# Minibinder replacements against a putative thioesterase domain-containing protein

The target is a putative thioesterase domain-containing protein from Gammaproteobacteria.

Target sequence: MDTQIDEADWLEHTLTTDIPLGGAMALSVSRLDTEGVELTLPLEPSINDKGTAFGGALASAMILAGWSLPRLLLRRANIDADLVIGRCDIRFIAPVGQSFRATCRWPDEAAVQAFLARLRDRGRASLVLEPELRVGDKVAATLSAKYAALMRDSEGKADA

Starting binder: NDELEALFKALAQLRAYDPPTIFPEGVKEITRIFIFKVKDDDGGDDTITVTIILRKDKDGNVRTTITVVRR

Predicted starting complex, target first:
């Protein structure tokens, strides 16, 4: 609980430095708490010639918001695993012509514990997360994405 | 991570938010496939395939499905 401020700083560094696209979009972690994560992005780095944010940038922001949560679970649990995304389903609802936020709620506690238990027991586990892209109080896009964690020690053994 | 990098490179090439100009008349689905060569931990070659499918639903809205597969 007291480590969430340190986690937000770690997450922002990870998303902007270890993932160069996050830096290119100038994202910041504007909220990380028990409800979820919020990434805030200015429009300017992602603007197209039509004055709105590029669809790929909106998708990327939501993907990173969702990625953040299982990444933090792995860090908290000290699990050395690869975190991959396999399938994303996106609905674009409205154009975005100003700074925007990508948000993702934590799954409920039972889902979090099942994910960690399965990862420890089977060497792999997944979570489905549903980030949103928001402008003010309105949702401009949604994502449903499956994030999979694969423990590096068990990856080859699981296939054999 | 290689899969995220490949996904973001593919998304940078995609103009998914311009639906009136994406679909030629009579076309309800467009597929774009991006293939990236990467190295595994042992220096061998892997491929990452990013498949992006844009579909026009019955209401005219555009939905996007993306899959990322490493072989």
């Amino acid at each position: 609980m007291d480590t969430q401020i340190d986690e937000a700083d770690w997450l922002e560094h990870t998303l902007t430095t270890d993932i160069p696209l996050g830096g290119a979009m100038a994202l910041s972690v504007s909220r990380l708490d028990t409800e979820g994560v919020e990434l805030t992005l200015p429009l300017e780095p992602s603007i197209n010639d039509k004055g709105t944010a590029f669809g790929g940038a909106l998708a990327s922001a939501m993907i990173l918001a969702g990625w953040s949560l299982p990444r933090l679970l792995l860090r908290r649990a000290n699990i050395d695993a690869d975190l991959v995304i396999g399938r994303c389903d996106i609905r674009f609802i409205a154009p975005v012509g100003q700074s925007f936020r990508a948000t993702c709620r934590w799954p409920d506690e039972a889902a979090v514990q099942a994910f960690l238990a399965r990862l420890r027991d089977r060497g792999r586990a997944s979570l489905v997360l549903e980030p949103e892209l928001r402008v003010g109080d309105k949702v401009a896009a949604t994502l449903s994405a499956k994030y999979a964690a694969l423990m590096r020690d068990s990856e080859g053994k699981a296939d054999a | 991570n290689d899969e995220l990098e490949a996904l973001f490179k593919a998304l940078a090439q995609l103009r998914a938010y311009d639906p009136p100009t994406i679909f030629p008349e009579g076309v309800k689905e467009i597929t774009r496939i991006f293939i990236f060569k990467v190295k595994d931990d042992d220096g061998g070659d892997d491929t990452i395939t990013v498949t992006i499918i844009l579909r026009k639903d019955k209401d005219g809205n555009v939905r996007t499905t993306i899959t990322v597969v490493r072989r």

All structures and binding outcomes here come from computation, not measurement.

## Round 1: F8L+Y17F+I66D+T67W

F8L+Y17F+I66D+T67W ranks level with the starting design, which remains the parent. On the binder's helix, Leu8 keeps most of Phe8's largely hydrophobic patch but misses target Ile19. Binder Phe17 and Trp67 settle against target Phe92 and Arg87, respectively, while Asp66 preserves the backbone hydrogen bond to target Cys88. Binder Val68 loses its bond to target Gly86, so gains and losses may cancel.

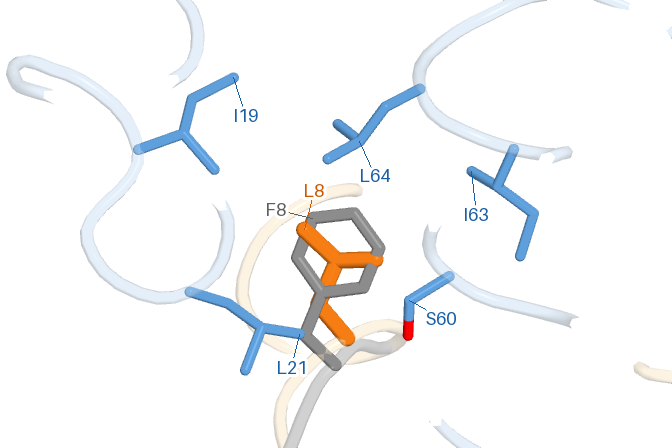
F8L near target Ile19, Leu21, Ser60, Ile63 and Leu64, with the old side chain gray, the new one orange and target residues blue. Throughout, dashed lines are the polar contacts of just the one model drawn; some don't hold up in repeat predictions, and the text doesn't count them.

## Round 2: L11F+P20F

The calculation favors L11F+P20F, which becomes the parent. The larger helix residue Phe11 retains target Gly56 and Ala59 and reaches Ile63. In the binder's loop, Pro20 had no lasting contact, whereas Phe20 lies against target Phe92, Ile93, Ala94 and Pro95. Binder Tyr17 also gains a backbone hydrogen bond to target Gly55. Burying more nonpolar surface probably helps, though neither replacement is tested alone.

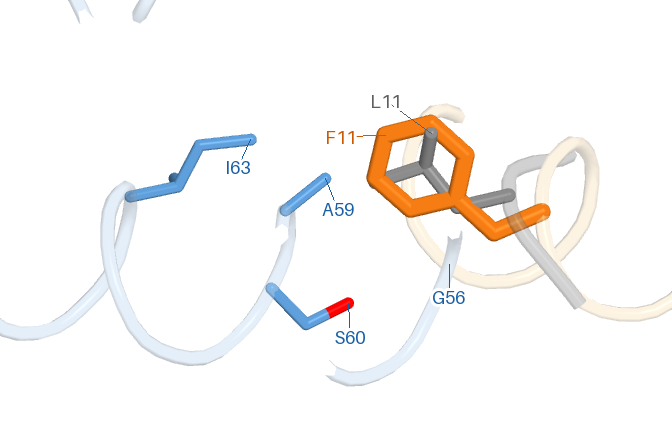
L11F beside target Gly56, Ala59, Ser60 and Ile63.

## Round 3: F8M

F8M is predicted to weaken binding and is dropped. The flexible methionine trades target Ile19 for Ile63, keeping Leu21, Ser60 and Leu64, while binder Leu4 picks up Ile19. So similar a footprint leaves the decline unexplained.

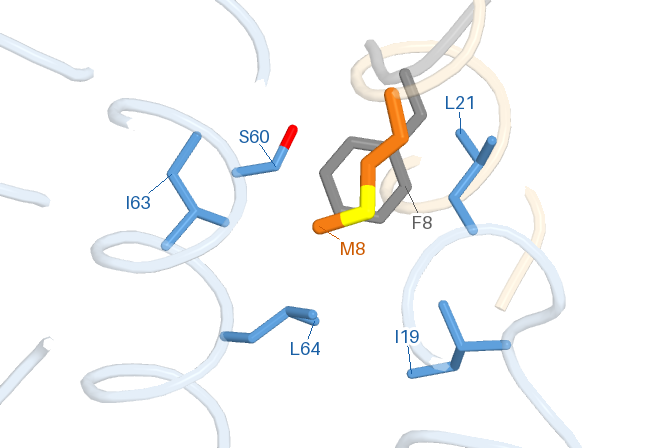
F8M among target Ile19, Leu21, Ser60, Ile63 and Leu64.

## Round 4: D42N

D42N leaves the ranking essentially unchanged, and the parent stays. Neither side chain engages the target from this binder loop, so the charge probably matters little.

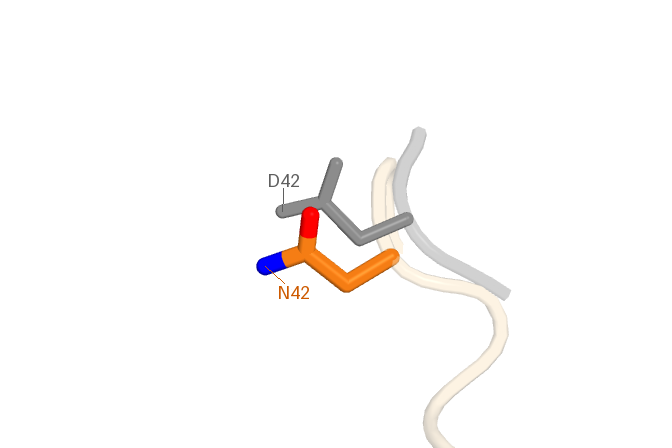
D42N, with no target residue near enough to draw.

## Round 5: N61T

N61T ranks better and is carried forward. On the binder strand that pairs with the target, Asn61 touched target Arg91, whereas Thr61 meets Ile93. Binder Arg63 also eases away from target Arg91. Threonine's methyl group may suit the nonpolar neighbor, and separating like charges could help.

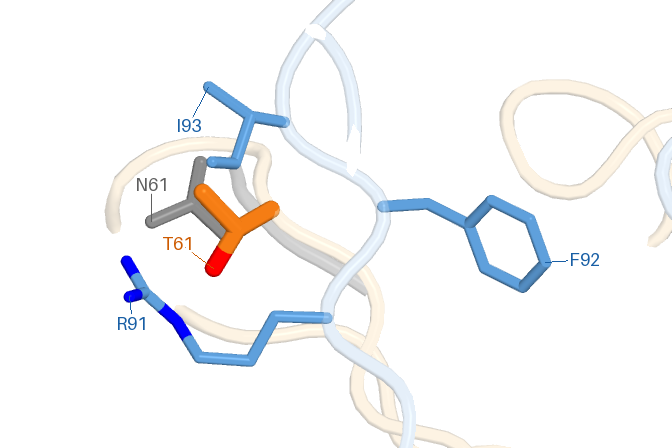
N61T alongside target Arg91, Phe92 and Ile93.

## Round 6: R15G

The calculation is indifferent to R15G, so it is not kept. In the parent, loop residue Arg15 has no persistent partner, and glycine only grazes target Phe54. This side chain appears dispensable.

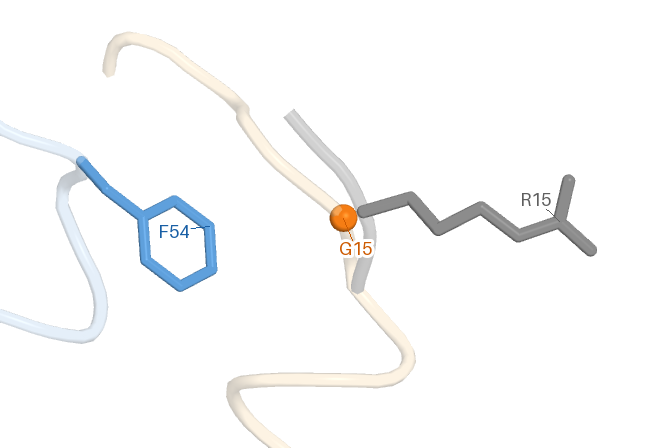
R15G near target Phe54.

## Round 7: T61N+R63Y

T61N+R63Y ranks worse, leaving the parent in place. Binder Tyr63 rests against target Arg91 without arginine's repelling charge, but Asn61 gives up most of the contact with target Ile93. That reverses round 5 and may account for the decline.

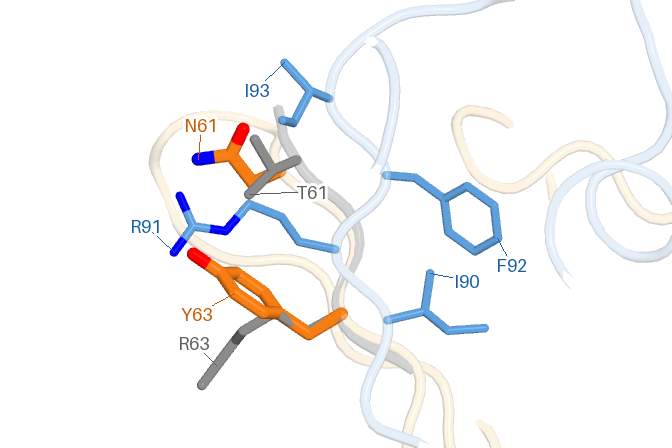
T61N+R63Y next to target Ile90, Arg91, Phe92 and Ile93.

## Round 8: F11W+A16S+Y17E+T64F

F11W+A16S+Y17E+T64F is disfavored and set aside. Binder Trp11 exchanges target Ile63 for Ile90, and Ser16, like alanine, just brushes target Phe54. Binder Glu17 keeps the backbone bond to target Gly55 but loses tyrosine's packing against Gly55, Gly56 and Phe92. Losing that ring may outweigh binder Phe64's new contacts with target Ile90 and Phe92.

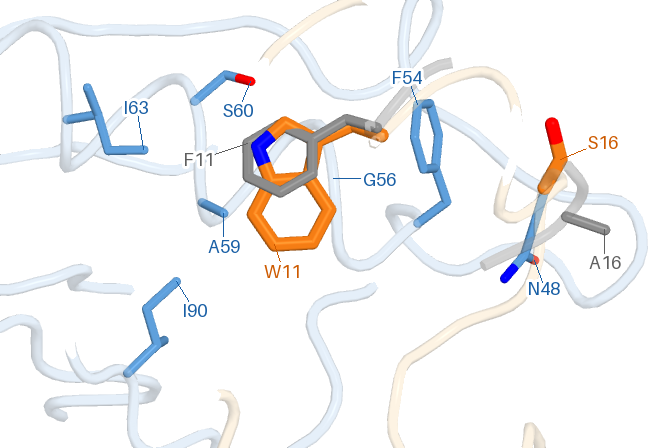
F11W+A16S with nearby target residues including Phe54, Gly56, Ala59, Ile63 and Ile90.

## Round 9: V62T+I66K

V62T+I66K is predicted to weaken binding sharply and is discarded. Both strand positions keep their backbone bonds, to target Phe92 and Cys88 respectively, but binder Tyr17 detaches from target Gly55 and Gly56. Placing a hydroxyl by target Phe92 and a charge by Ile90 may be costly, although Asp66 was tolerated in round 1's combination.

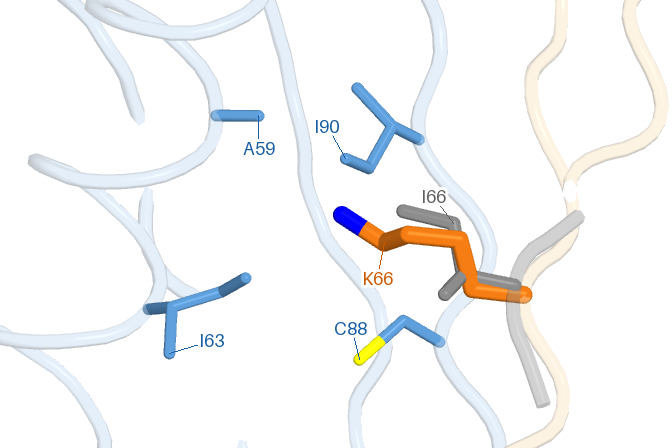
I66K facing target Ala59, Ile63, Cys88 and Ile90.

## Round 10: F8V+T64Y

F8V+T64Y ranks below the parent and is not retained. Of Phe8's broad patch, the shorter Val8 reaches only target Leu21. Binder Tyr64 gains target Ile90 and Phe92, while Tyr17 loses its packing against target Gly55, Gly56 and Phe92. The two tyrosines may compete for space, but the blame cannot be assigned to one replacement.

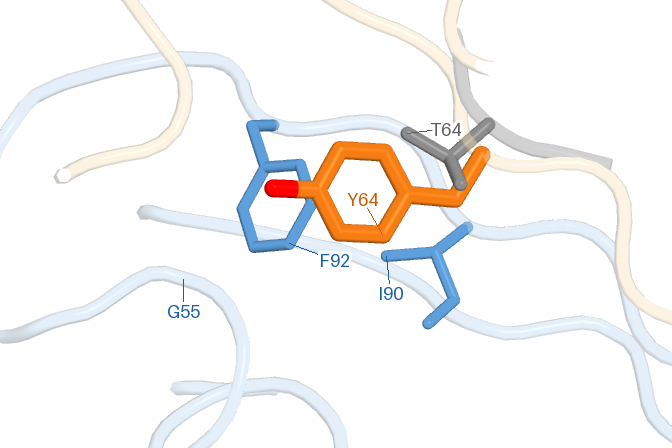
T64Y beside target Gly55, Ile90 and Phe92.

## Round 11: L7G+V62Y

The calculation strongly disfavors L7G+V62Y, and the parent stands. Glycine removes binder Leu7's hydrophobic contacts with target Ile63 and Ile85 and may loosen the helix. Binder Tyr62 still bonds to the backbone of target Phe92 but lacks valine's packing there. Either loss could matter.

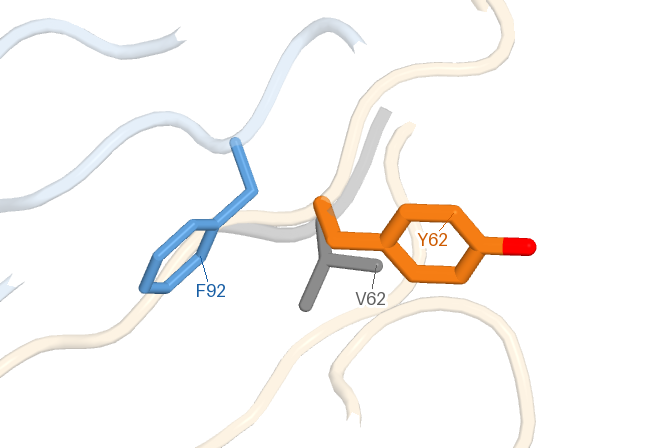
V62Y next to target Phe92.

## Round 12: N1R+I66F

N1R+I66F ranks far worse and is dropped. At the binder's terminus, Arg1 loses asparagine's hydrogen bond to the backbone of target Leu83. Binder Phe66 keeps target Cys88 and adds Ile63 and Ile90. Those extra contacts bring no net benefit, perhaps because the ring crowds the site or the lost bond matters more.

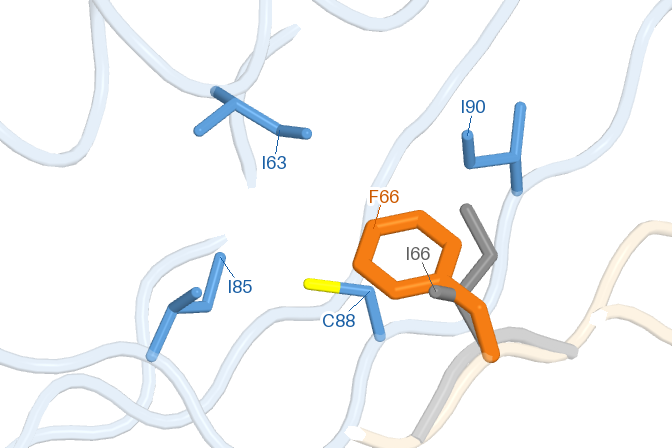
I66F among target Ile63, Ile85, Cys88 and Ile90.

## Round 13: R15G+L54F+T61N+R63Y

R15G+L54F+T61N+R63Y is predicted to strengthen binding and becomes the parent. Binder Tyr63 leans on target Arg91, Asn61 leaves target Ile93, and Gly15 skims target Phe54. In the binder's loop, Ala16 now meets target Asn48 and Phe54, and Tyr17 gains a hydrogen bond to the backbone of target Gly56.

R15G alone was neutral and T61N+R63Y was worse, so the combination seems to matter. The binder's own Phe54, on its second strand, stays clear of the target like the leucine before it. It might adjust the fold, but it is never tested alone.

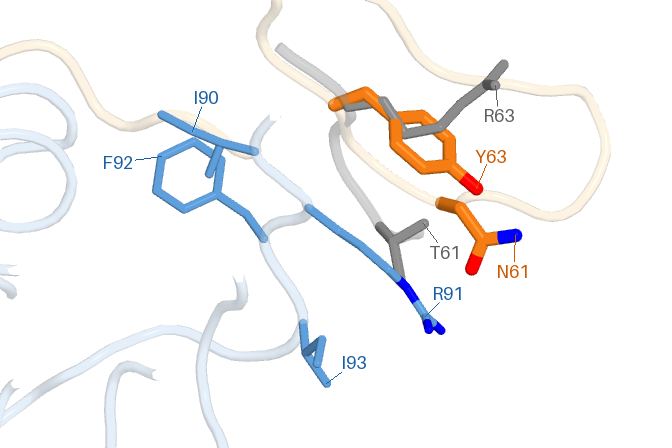
R63Y+T61N along target Ile90, Arg91, Phe92 and Ile93.

## Round 14: Y63W+T64M

Y63W+T64M ranks worse and is not adopted. Binder Trp63 covers target Arg91 as tyrosine did. Binder Met64 adds target Phe92 to threonine's Ile90 contact, while Tyr17 slips off target Gly56. As in rounds 8 and 10, a larger residue 64 accompanies a decline, possibly by crowding the binder's loop.

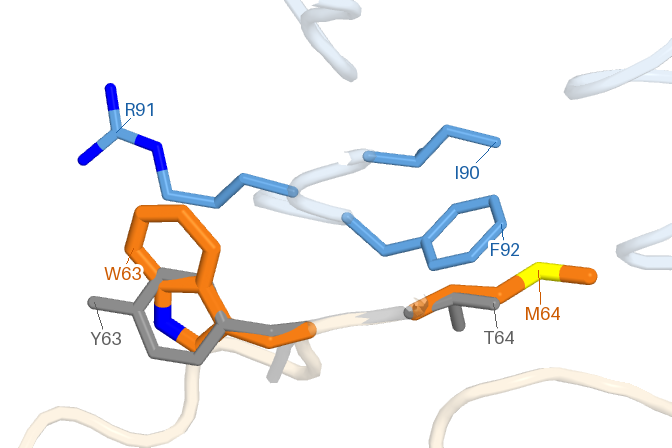
T64M+Y63W against target Ile90, Arg91 and Phe92.

## Round 15: L4I+F8P

A large drop in predicted binding follows L4I+F8P, so the parent is kept. Binder Ile4 retains target Trp67 and adds Leu64, but Pro8 holds only Leu21 from phenylalanine's patch. Proline lacks the backbone NH that a helix needs and probably distorts this one.

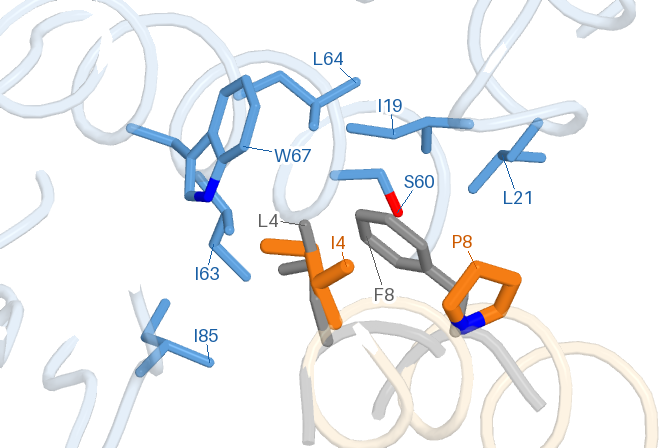
L4I+F8P near target residues including Ile19, Leu21, Leu64 and Trp67.

## Round 16: F8G

F8G ranks about the same as the parent and is not carried forward. Glycine abandons nearly all of Phe8's contacts, while binder Leu4 takes up target Ile19 and Leu64, which may compensate. Yet Leu4 did the same with the disfavored F8M, so neither contacts nor side-chain size explain position 8.

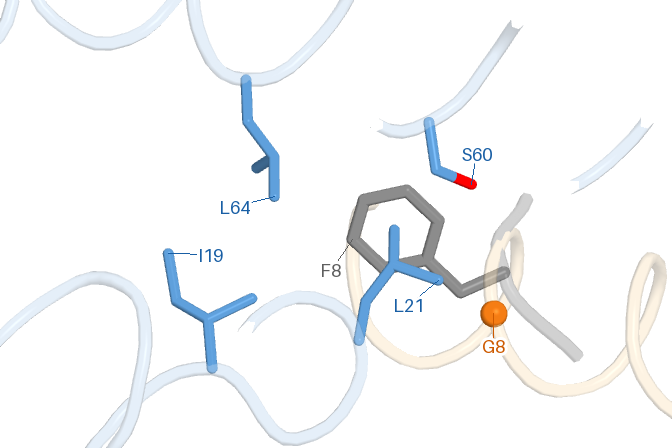
F8G opposite target Ile19, Leu21, Ser60 and Leu64.

## Round 17: T21V+D41N+V62A+I66V

T21V+D41N+V62A+I66V is heavily disfavored and is discarded. Binder Val21 lacks the hydroxyl that bonded to target Lys50, while position 41 remains out of contact. The smaller Ala62 and Val66 keep their backbone bonds but no longer nestle against target Phe92 and Cys88. Binder Tyr17 also loses its hydrogen bonds to target Gly55 and Gly56. These losses plausibly add up.

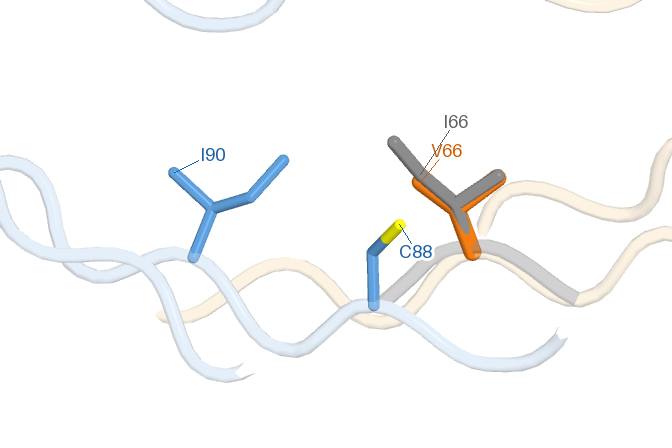
I66V beside target Cys88 and Ile90.

## The resulting design

The best design comes from round 13 and ranks far above the start, with a confidently predicted interface. It carries L11F+R15G+P20F+L54F+R63Y, with position 61 back to asparagine.

Final binder: NDELEALFKAFAQLGAYDPFTIFPEGVKEITRIFIFKVKDDDGGDDTITVTIIFRKDKDGNVYTTITVVRR

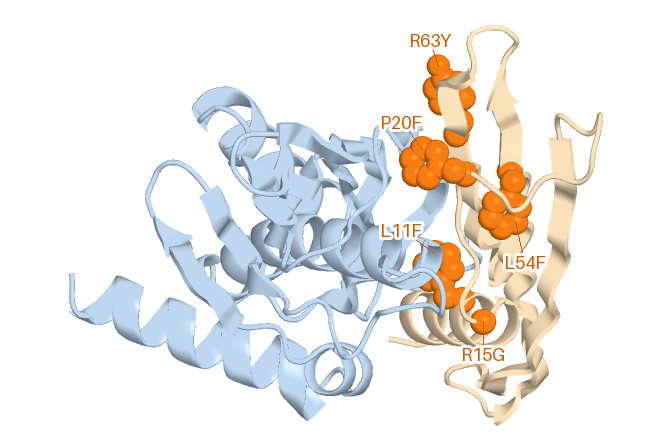
The final complex, with the target pale blue, the binder pale orange and side chains that differ from the start as orange spheres.

## What this target wants

The predictions favor a binder strand paired with target Cys88, Ile90 and Phe92, using medium-sized hydrophobic side chains at Val62 and Ile66 and a compact Thr64. Binder Thr65 hydrogen-bonds to target Asp89, and neutral, aromatic Tyr63 suits target Arg91 in the final combination.

They also favor a helix presenting nonpolar Leu4, Leu7 and Phe11 toward target Trp67, Ile63 and Ala59. Binder Phe8 fills the adjoining patch, though it is not indispensable. In the binder's loop, aromatic Tyr17 covers target Gly55 and Gly56, Phe20 covers target Phe92 through Pro95, and Asp18 and Thr21 offer target Lys50 a salt bridge and a hydrogen bond.

The calculation disfavors designs that replace binder Val62, enlarge Thr64, strip away Leu7 or put proline in the helix. These warnings all come from combined replacements, so individual blame is uncertain. Extra contacts alone are a poor guide, especially when binder Tyr17 loses its hold in exchange.